User: The target is a bacterial PhoU domain-containing protein: MKAQYEERMQADLNEVRRKFQKVAVLVEDQVRDTVQALIGWDKDLANKVILGDRQVNRRIKQIDYLCHAFIIRHAPSAGHLRFASAVLRLNVALERIGDYAGTIGREVLQLTVPPRKVSLVISK
The starting binder is a nanobody, numbered sequentially along its chain: QVQLQESGGGLVQAGGSLRLSCAASGSVTEIIKSTWYRQAPGKQREWVATMLDDGDTEYASSVEGRFTLSRDNAKNTVYLQMNSLKPEDTAVYYCNLIIDNRLYWGQGTQVTVSS

The two are predicted to dock like this:
């Protein structure tokens, strides 16, 4: 009984960690797409970035729910509580990064001349 | 370590079809995101289509309705079915996969659509 309870708590914690790691990877890639959309004046990619912000926000809400449910269900120790609290704070930062990417995507859609090329990556 | 192998490109007449494959081999765990890009000569690389791990897909407006993404998780392979091909689709097509926390690129495969 006690071992089964602790196994369930650890499984719930691992699920939060796994989902958070996934969304963090998607946000990093979202930023990469944003830069590419701007450099390439790629309006289709800009639209994808704008839509991707919605997908990221959905996943962040799910993680937020799982963190709160984990805290309520398990009354975790200080270490696990600190982890859940850190995920909740980082979710706010990830959501803001996604919002900025979406804003840049909308600016790309409104450009009437090609953005100035920057020599960060020289294609040829 | 993961390696990508793209295949299925070639020469086809306008109105024809091709199916591109992007097979991942090595220590493949979970494909979180798969994306196709293309680059025509003298042009910048452009996004074509994306599929997330939950099956959600998005397509560039120039290919929507003509191109379809699919996957075979047992083979760690992503497919791009390209129908009603146009000369404007001529490009080198690149597969990009996110597996765990790393980003992998394929070598590119040439698609040429003649009129």
């Amino acid at each position: 009984m006690k071992a089964q309870y602790e196994e369930r708590m650890q499984a719930d914690l691992n699920e939060v960690r796994r989902k958070f790691q996934k969304v963090a990877v998607l946000v990093e890639d979202q930023v990469r797409d944003t830069v590419q959309a701007l450099i390439g004046w790629d309006k289709d990619l800009a639209n994808k970035v704008i839509l991707g912000d919605r997908q990221v926000n959905r996943r962040i809400k799910q993680i937020d729910y799982l963190c709160h449910a984990f805290i309520i269900r398990h009354a975790p120790s200080a270490g696990h509580l600190r982890f859940a609290s850190a995920v909740l704070r980082l979710n706010v930062a990830l959501e803001r990064i996604g919002d900025y990417a979406g804003t840049i995507g909308r600016e790309v859609l409104q450009l009437t001349v090609p953005p100035r090329k920057v020599s960060l990556v020289i294609s040829k | 370590q993961v390696q990508l192998q793209e295949s299925g490109g070639g020469l086809v007449q306008a109105g024809g079809s091709l199916r591109l494959s992007c097979a991942a081999s090595g220590s493949v765990t979970e494909i979180i995101k798969s994306t196709w890009y293309r680059q025509a000569p003298g042009k910048q690389r452009e996004w074509v289509a994306t599929m997330l791990d939950d099956g959600d897909t998005e397509y560039a407006s120039s290919v929507e309705g003509r191109f379809t993404l699919s996957r075979d998780n047992a083979k760690n392979t992503v497919y791009l079915q390209m129908n009603s091909l146009k000369p404007e689709d001529t490009a080198v097509y690149y597969c990009n996969l996110i597996i765990d926390n790393r980003l992998y690129w394929g070598q590119g495969t040439q698609v040429t659509v003649s009129s």
How does it sit?

Expert: It lies against a helical surface. CDR1 meets the target's Lys22, Leu26 and Asp29, CDR2 faces Gln55, Arg58 and Arg59, and CDR3 reaches Asp29 and Arg32. Framework residues Trp47, Ala60 and Ser61 rest around the target's Asp44. All structures and rankings here come from computation, not from binding measurements.

User: What does E30N do in CDR1?

Expert: The binder's Glu30 forms a salt bridge with the target's Lys22. This candidate ranks far worse, with no reliable placement on the target. Neutral asparagine is also shorter, so losing the charge pair is a likely cause.

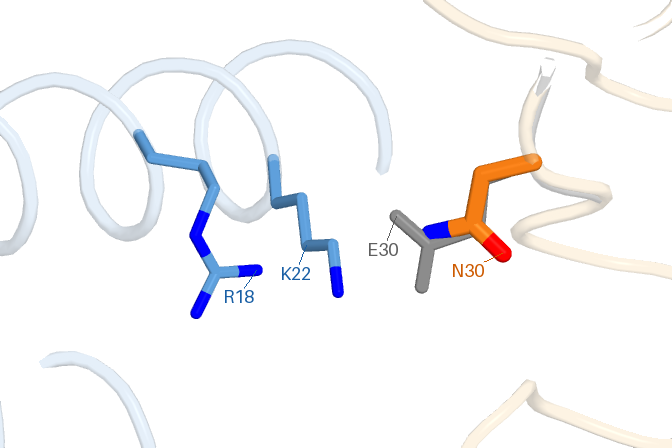
E30N laid onto the earlier pose near Arg18 and Lys22, with the old side chain gray, the new one orange and target residues blue. Dashes in these pictures mark polar contacts in a single prediction; a bond that most other predictions lack is treated as absent in the text.

User: What about L103R in CDR3?

Expert: Leu103 rests against the target's Arg32. The substitution ranks better and is carried forward. Arginine keeps that contact and adds a salt bridge to the target's Asp29, which seems to outweigh having two positive charges close together.

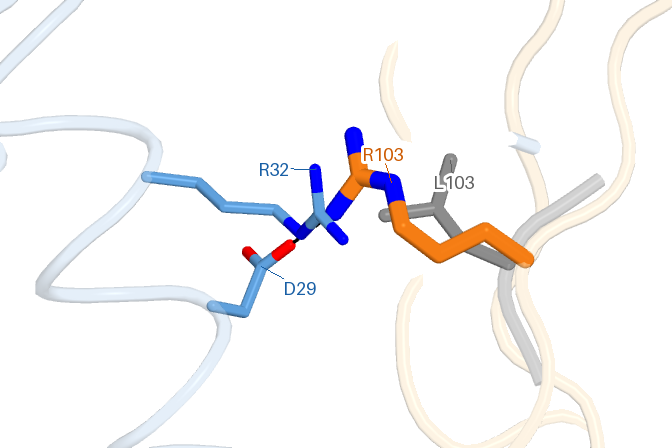
L103R beside the target's Asp29 and Arg32.

User: And L52I in CDR2?

Expert: Leu52 leans on the target's Gln55. The candidate ranks worse, so leucine stays. Isoleucine touches the same residue, leaving the drop unexplained by contacts, though branching nearer the backbone may fit less comfortably.

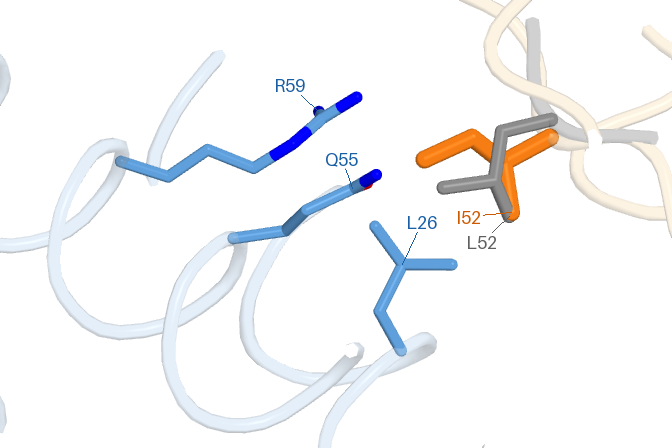
L52I with the target's Leu26, Gln55 and Arg59.

User: How does I98H fare?

Expert: Ile98, in CDR3, sits against the target's Asp29. With histidine the design ranks far worse, and its pose is uncertain. A flat, polar ring may be a poor replacement for compact aliphatic packing here.

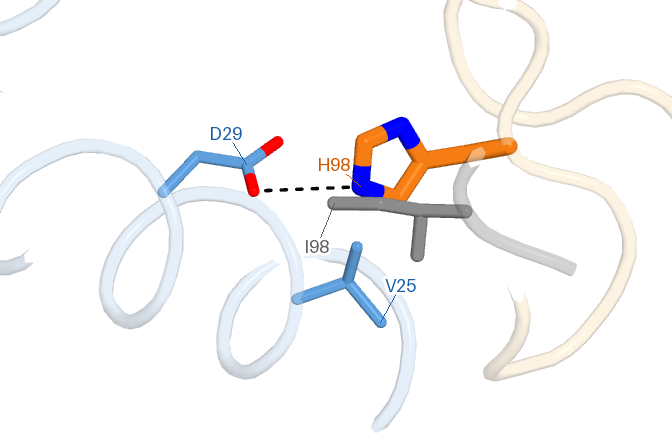
I98H near the target's Val25 and Asp29.

User: What happens with D54E?

Expert: Asp54, in CDR2, pairs with the target's Arg59. The ranking hardly moves, and aspartate is kept. Glutamate bridges to both Arg58 and Arg59 and packs against the latter, but extra charge pairs on an exposed surface may add little.

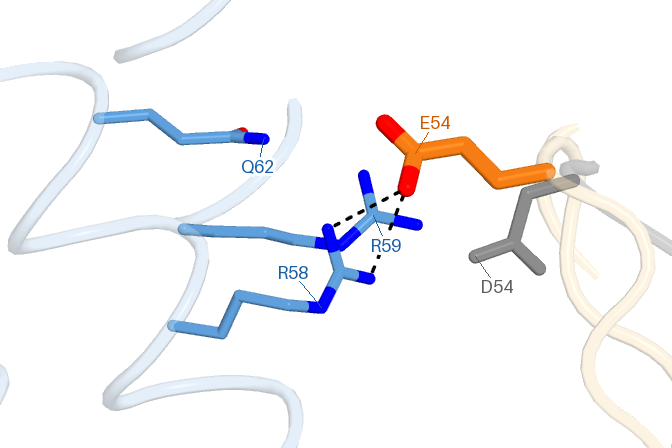
D54E with the target's Arg58, Arg59 and Gln62.

User: And D100L?

Expert: Asp100, in CDR3, only grazes the target's Val25. This candidate ranks about level with the best design so far and is set aside. The binder's Asp54 gains a salt bridge to Arg58, but leucine remains at the margin, probably too distant to bury its hydrophobic surface.

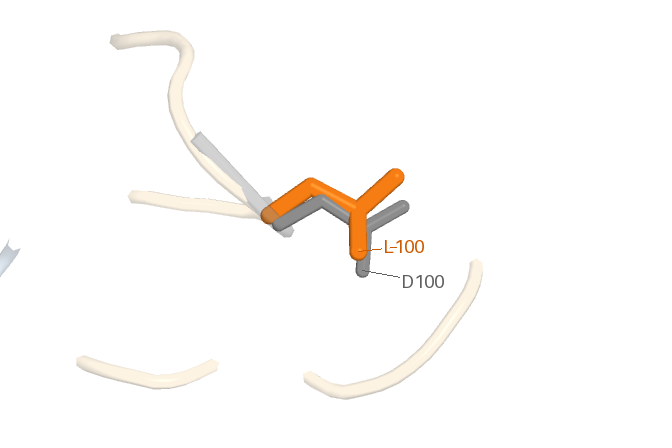
D100L, with no target residue near enough to draw.

User: What does K33Q change?

Expert: The binder's Lys33, in CDR1, forms salt bridges with the target's Asp29 and Asp33 but lies near its positive Lys48. The candidate ranks better and becomes the best design so far. The pose shifts, and Gln33 hydrogen-bonds to the target's Gln55. The binder's Glu30 and Ile32 now reach Arg59, and the Ile32 backbone bonds to Gln55, while the Asp53–Lys22 and Asp54–Arg59 bridges and Arg103's packing on Arg32 disappear. Relief from repulsion by Lys48, along with the new seating, may account for the gain.

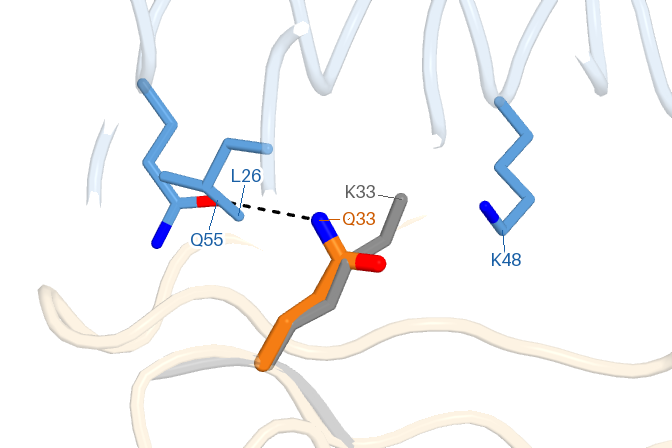
K33Q with the target's Leu26, Lys48 and Gln55, the old binder laid onto the new pose.

User: What about D53Q together with R103Y?

Expert: Asp53, in CDR2, now hydrogen-bonds to the target's Gln55 and pairs with Arg58 and Arg59, while Arg103 pairs with Asp29. The combination ranks far worse and yields no dependable pose. It removes salt bridges from two separate patches, but the blame cannot be assigned to either substitution alone.

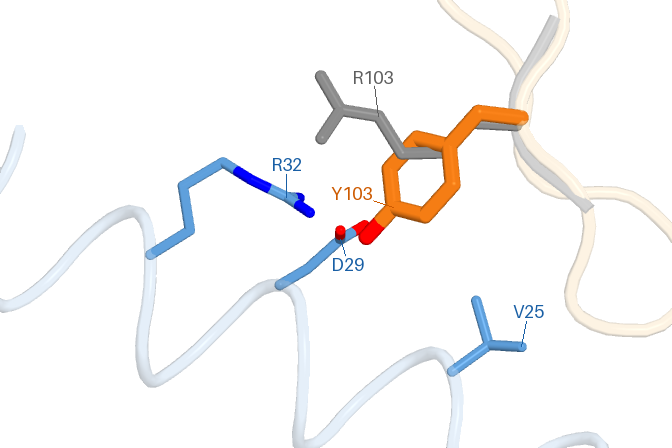
R103Y laid onto the earlier pose near the target's Val25, Asp29 and Arg32.

User: How about T50L?

Expert: Thr50, in CDR2, lies against the target's Lys48 and Leu51. The ranking is essentially unchanged, so threonine remains. Leucine touches the same residues, while the binder's Asp53 gains packing on Gln55 and Trp47 loses Leu45. The extra bulk seems tolerated without benefit.

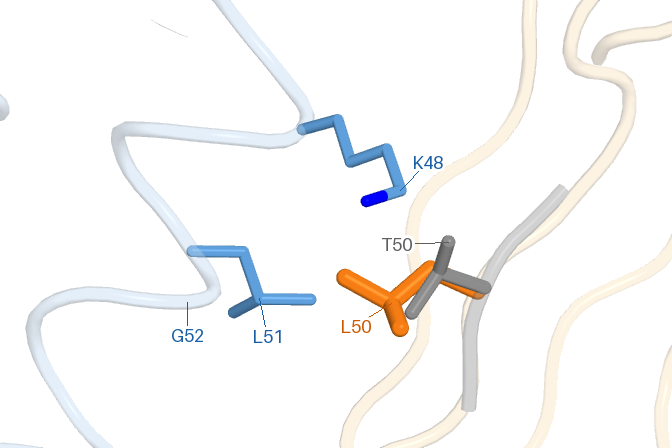
T50L with the target's Lys48, Leu51 and Gly52.

User: And D53S?

Expert: Asp53 still engages the target's Gln55, Arg58 and Arg59. The candidate ranks about the same and is not adopted. Serine hydrogen-bonds to Gln55 and Arg59. The binder's Gln33 trades Gln55 for Leu26 and Asp29, Asp54 loses packing on Arg58, and Asp100 loses a bridge to Lys22. A small polar group can apparently stand in for the charge at 53.

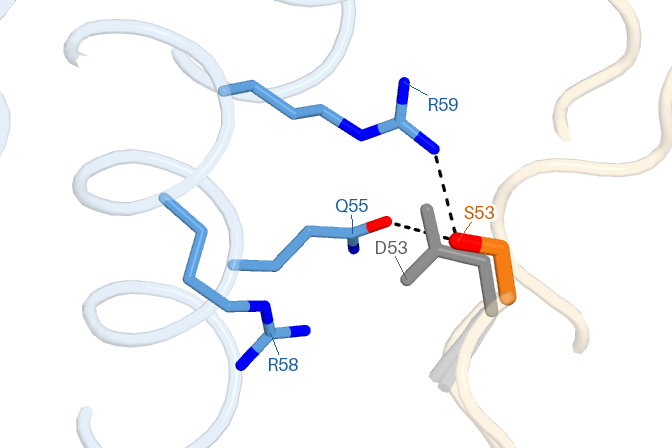
D53S among the target's Gln55, Arg58 and Arg59.

User: What do E58K and R103N do together?

Expert: The binder's Glu58, in CDR2, rests on the target's Asn47 and Leu51, and Arg103 bridges to Asp29 close to Arg32. This pair ranks better, and both substitutions are carried forward. Lys58 keeps the same neighbors, Asn103 hydrogen-bonds to Asp29, and the binder's Gln33 and Asp53 add packing on Leu26 and Gln55 respectively. Holding Asp29 without repelling Arg32 could help, but neither substitution can be credited separately.

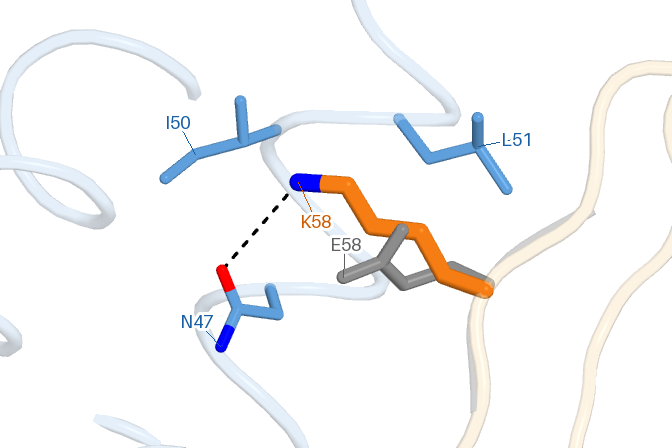
E58K beside the target's Asn47, Ile50 and Leu51.

User: What comes of T57D?

Expert: Thr57, in CDR2, just brushes the target's Leu51. There is no real change in rank, and threonine stays. Aspartate is equally peripheral, so its charge probably finds no partner.

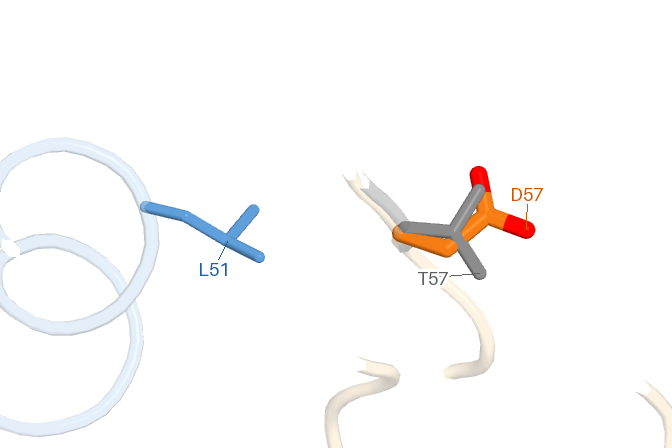
T57D near the target's Leu51.

User: How does D53E fare?

Expert: Asp53 packs and hydrogen-bonds against the target's Gln55 and bridges to Arg58 and Arg59. Glutamate ranks far worse. It retains only the Arg59 bridge, and the binder's Gln33–Gln55 and Asn103–Asp29 hydrogen bonds break, although Gln33 and Ile98 pick up Asp29. Since serine is tolerated, length seems to matter more than charge here, which would also fit the earlier candidate containing glutamine.

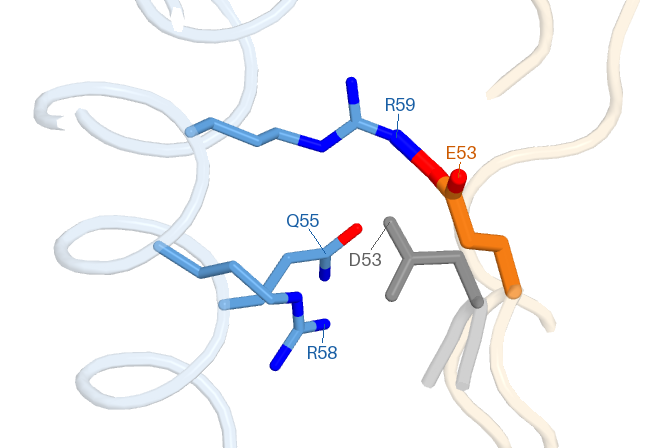
D53E with the target's Gln55, Arg58 and Arg59.

User: And K58Q?

Expert: The binder's Lys58 lies along the target's Asn47 and Leu51. This one ranks worse, so lysine is retained. Glutamine touches only Asn47, and losing the hydrophobic Leu51 contact is a plausible cause. Glutamate does reach Leu51 in earlier designs, so length alone is not the explanation.

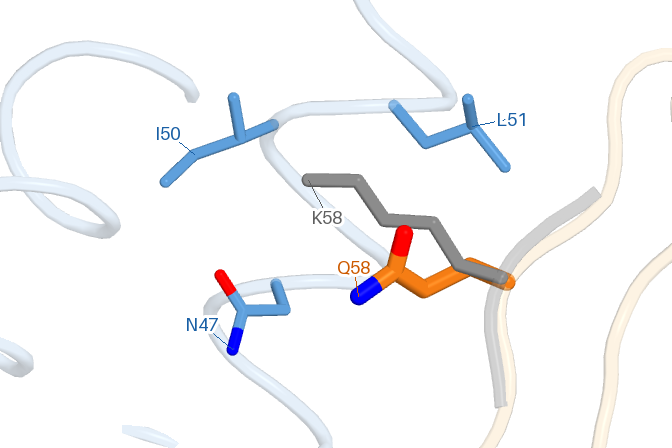
K58Q beside the target's Asn47, Ile50 and Leu51.

User: What about D56W with K58N?

Expert: In CDR2, Asp56 pairs with the target's Arg54, and Lys58 contacts Asn47 and Leu51. Together the substitutions rank far worse. The pose moves, with Trp56 on the target's Leu51, Gly52 and Gln55, and Asn58 on Lys48. The binder's Glu30 and Ile32 lose Arg59, and Ile32 loses its backbone bond to Gln55, despite new contacts from Gln33 and Ile98 around Asp29. The bulky ring may pry the binder out of place, though the shorter residue at 58 could also contribute.

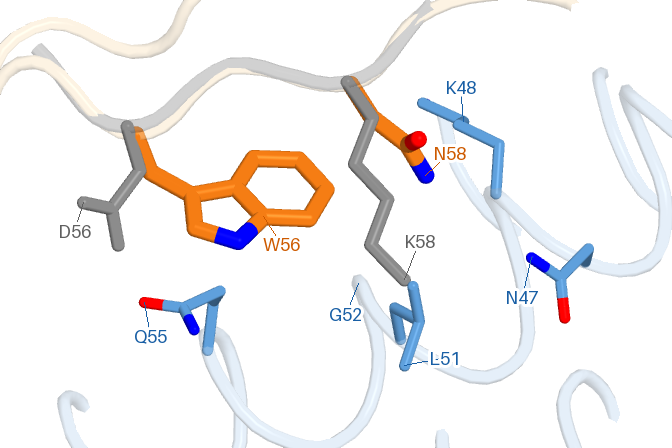
D56W and K58N with the target's Asn47, Lys48, Leu51, Gly52 and Gln55, the old binder laid onto the new pose.

User: And T57L?

Expert: Thr57 has only its glancing contact with the target's Leu51. The candidate ranks much the same and is not kept. Leucine makes no closer contact, and the binder's Lys58 comes near the like-charged Arg54. As with aspartate, this position seems too peripheral to matter.

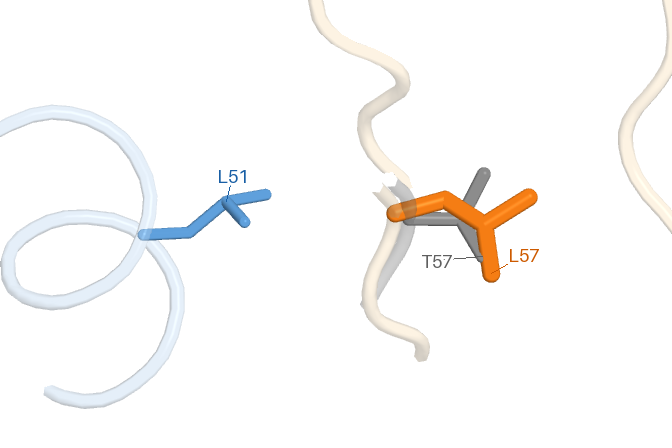
T57L near the target's Leu51.

User: Which design is best overall?

Expert: The one carrying K33Q, E58K and L103N relative to the start. It ranks far better than the starting design, and its interface is predicted with confidence.

Its sequence is: QVQLQESGGGLVQAGGSLRLSCAASGSVTEIIQSTWYRQAPGKQREWVATMLDDGDTKYASSVEGRFTLSRDNAKNTVYLQMNSLKPEDTAVYYCNLIIDNRNYWGQGTQVTVSS

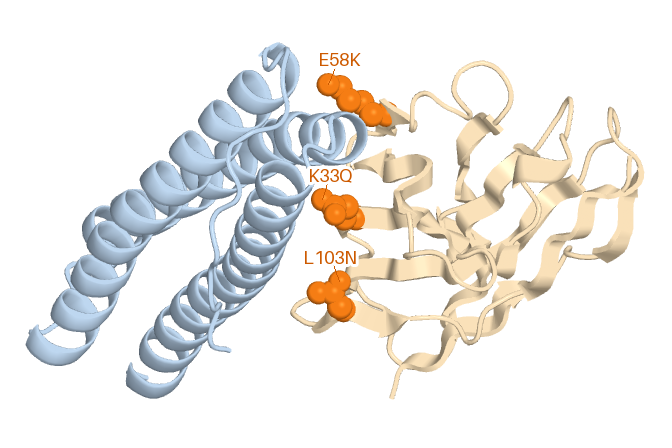
The final complex, with the target pale blue, the binder pale orange and side chains that differ from the start as orange spheres.

User: What does this target want from a binder?

Expert: The predictions favor acidic and polar groups facing its basic patch. The binder's Glu30 pairs with Lys22 and Arg59, Asp54 with Arg58, and Asp56 with Arg54. Position 53 needs a short polar side chain, aspartate or serine, to meet Gln55 and the neighboring arginines. Neutral glutamine is preferred to lysine at 33, and the best design meets the target's Asp29 with asparagine at 103.

Around these, the binder's Ile32 packs on Leu26, Thr50, Leu52 and Lys58 cover Leu51, and framework Trp47, Ala60 and Ser61 hold the region around Asp44.

The predictions argue against asparagine at 30, isoleucine at 52, glutamate at 53, glutamine at 58 and histidine at 98, and against the combinations D53Q with R103Y and D56W with K58N. Extra hydrophobic bulk at 50, 57 or 100 brings no predicted gain.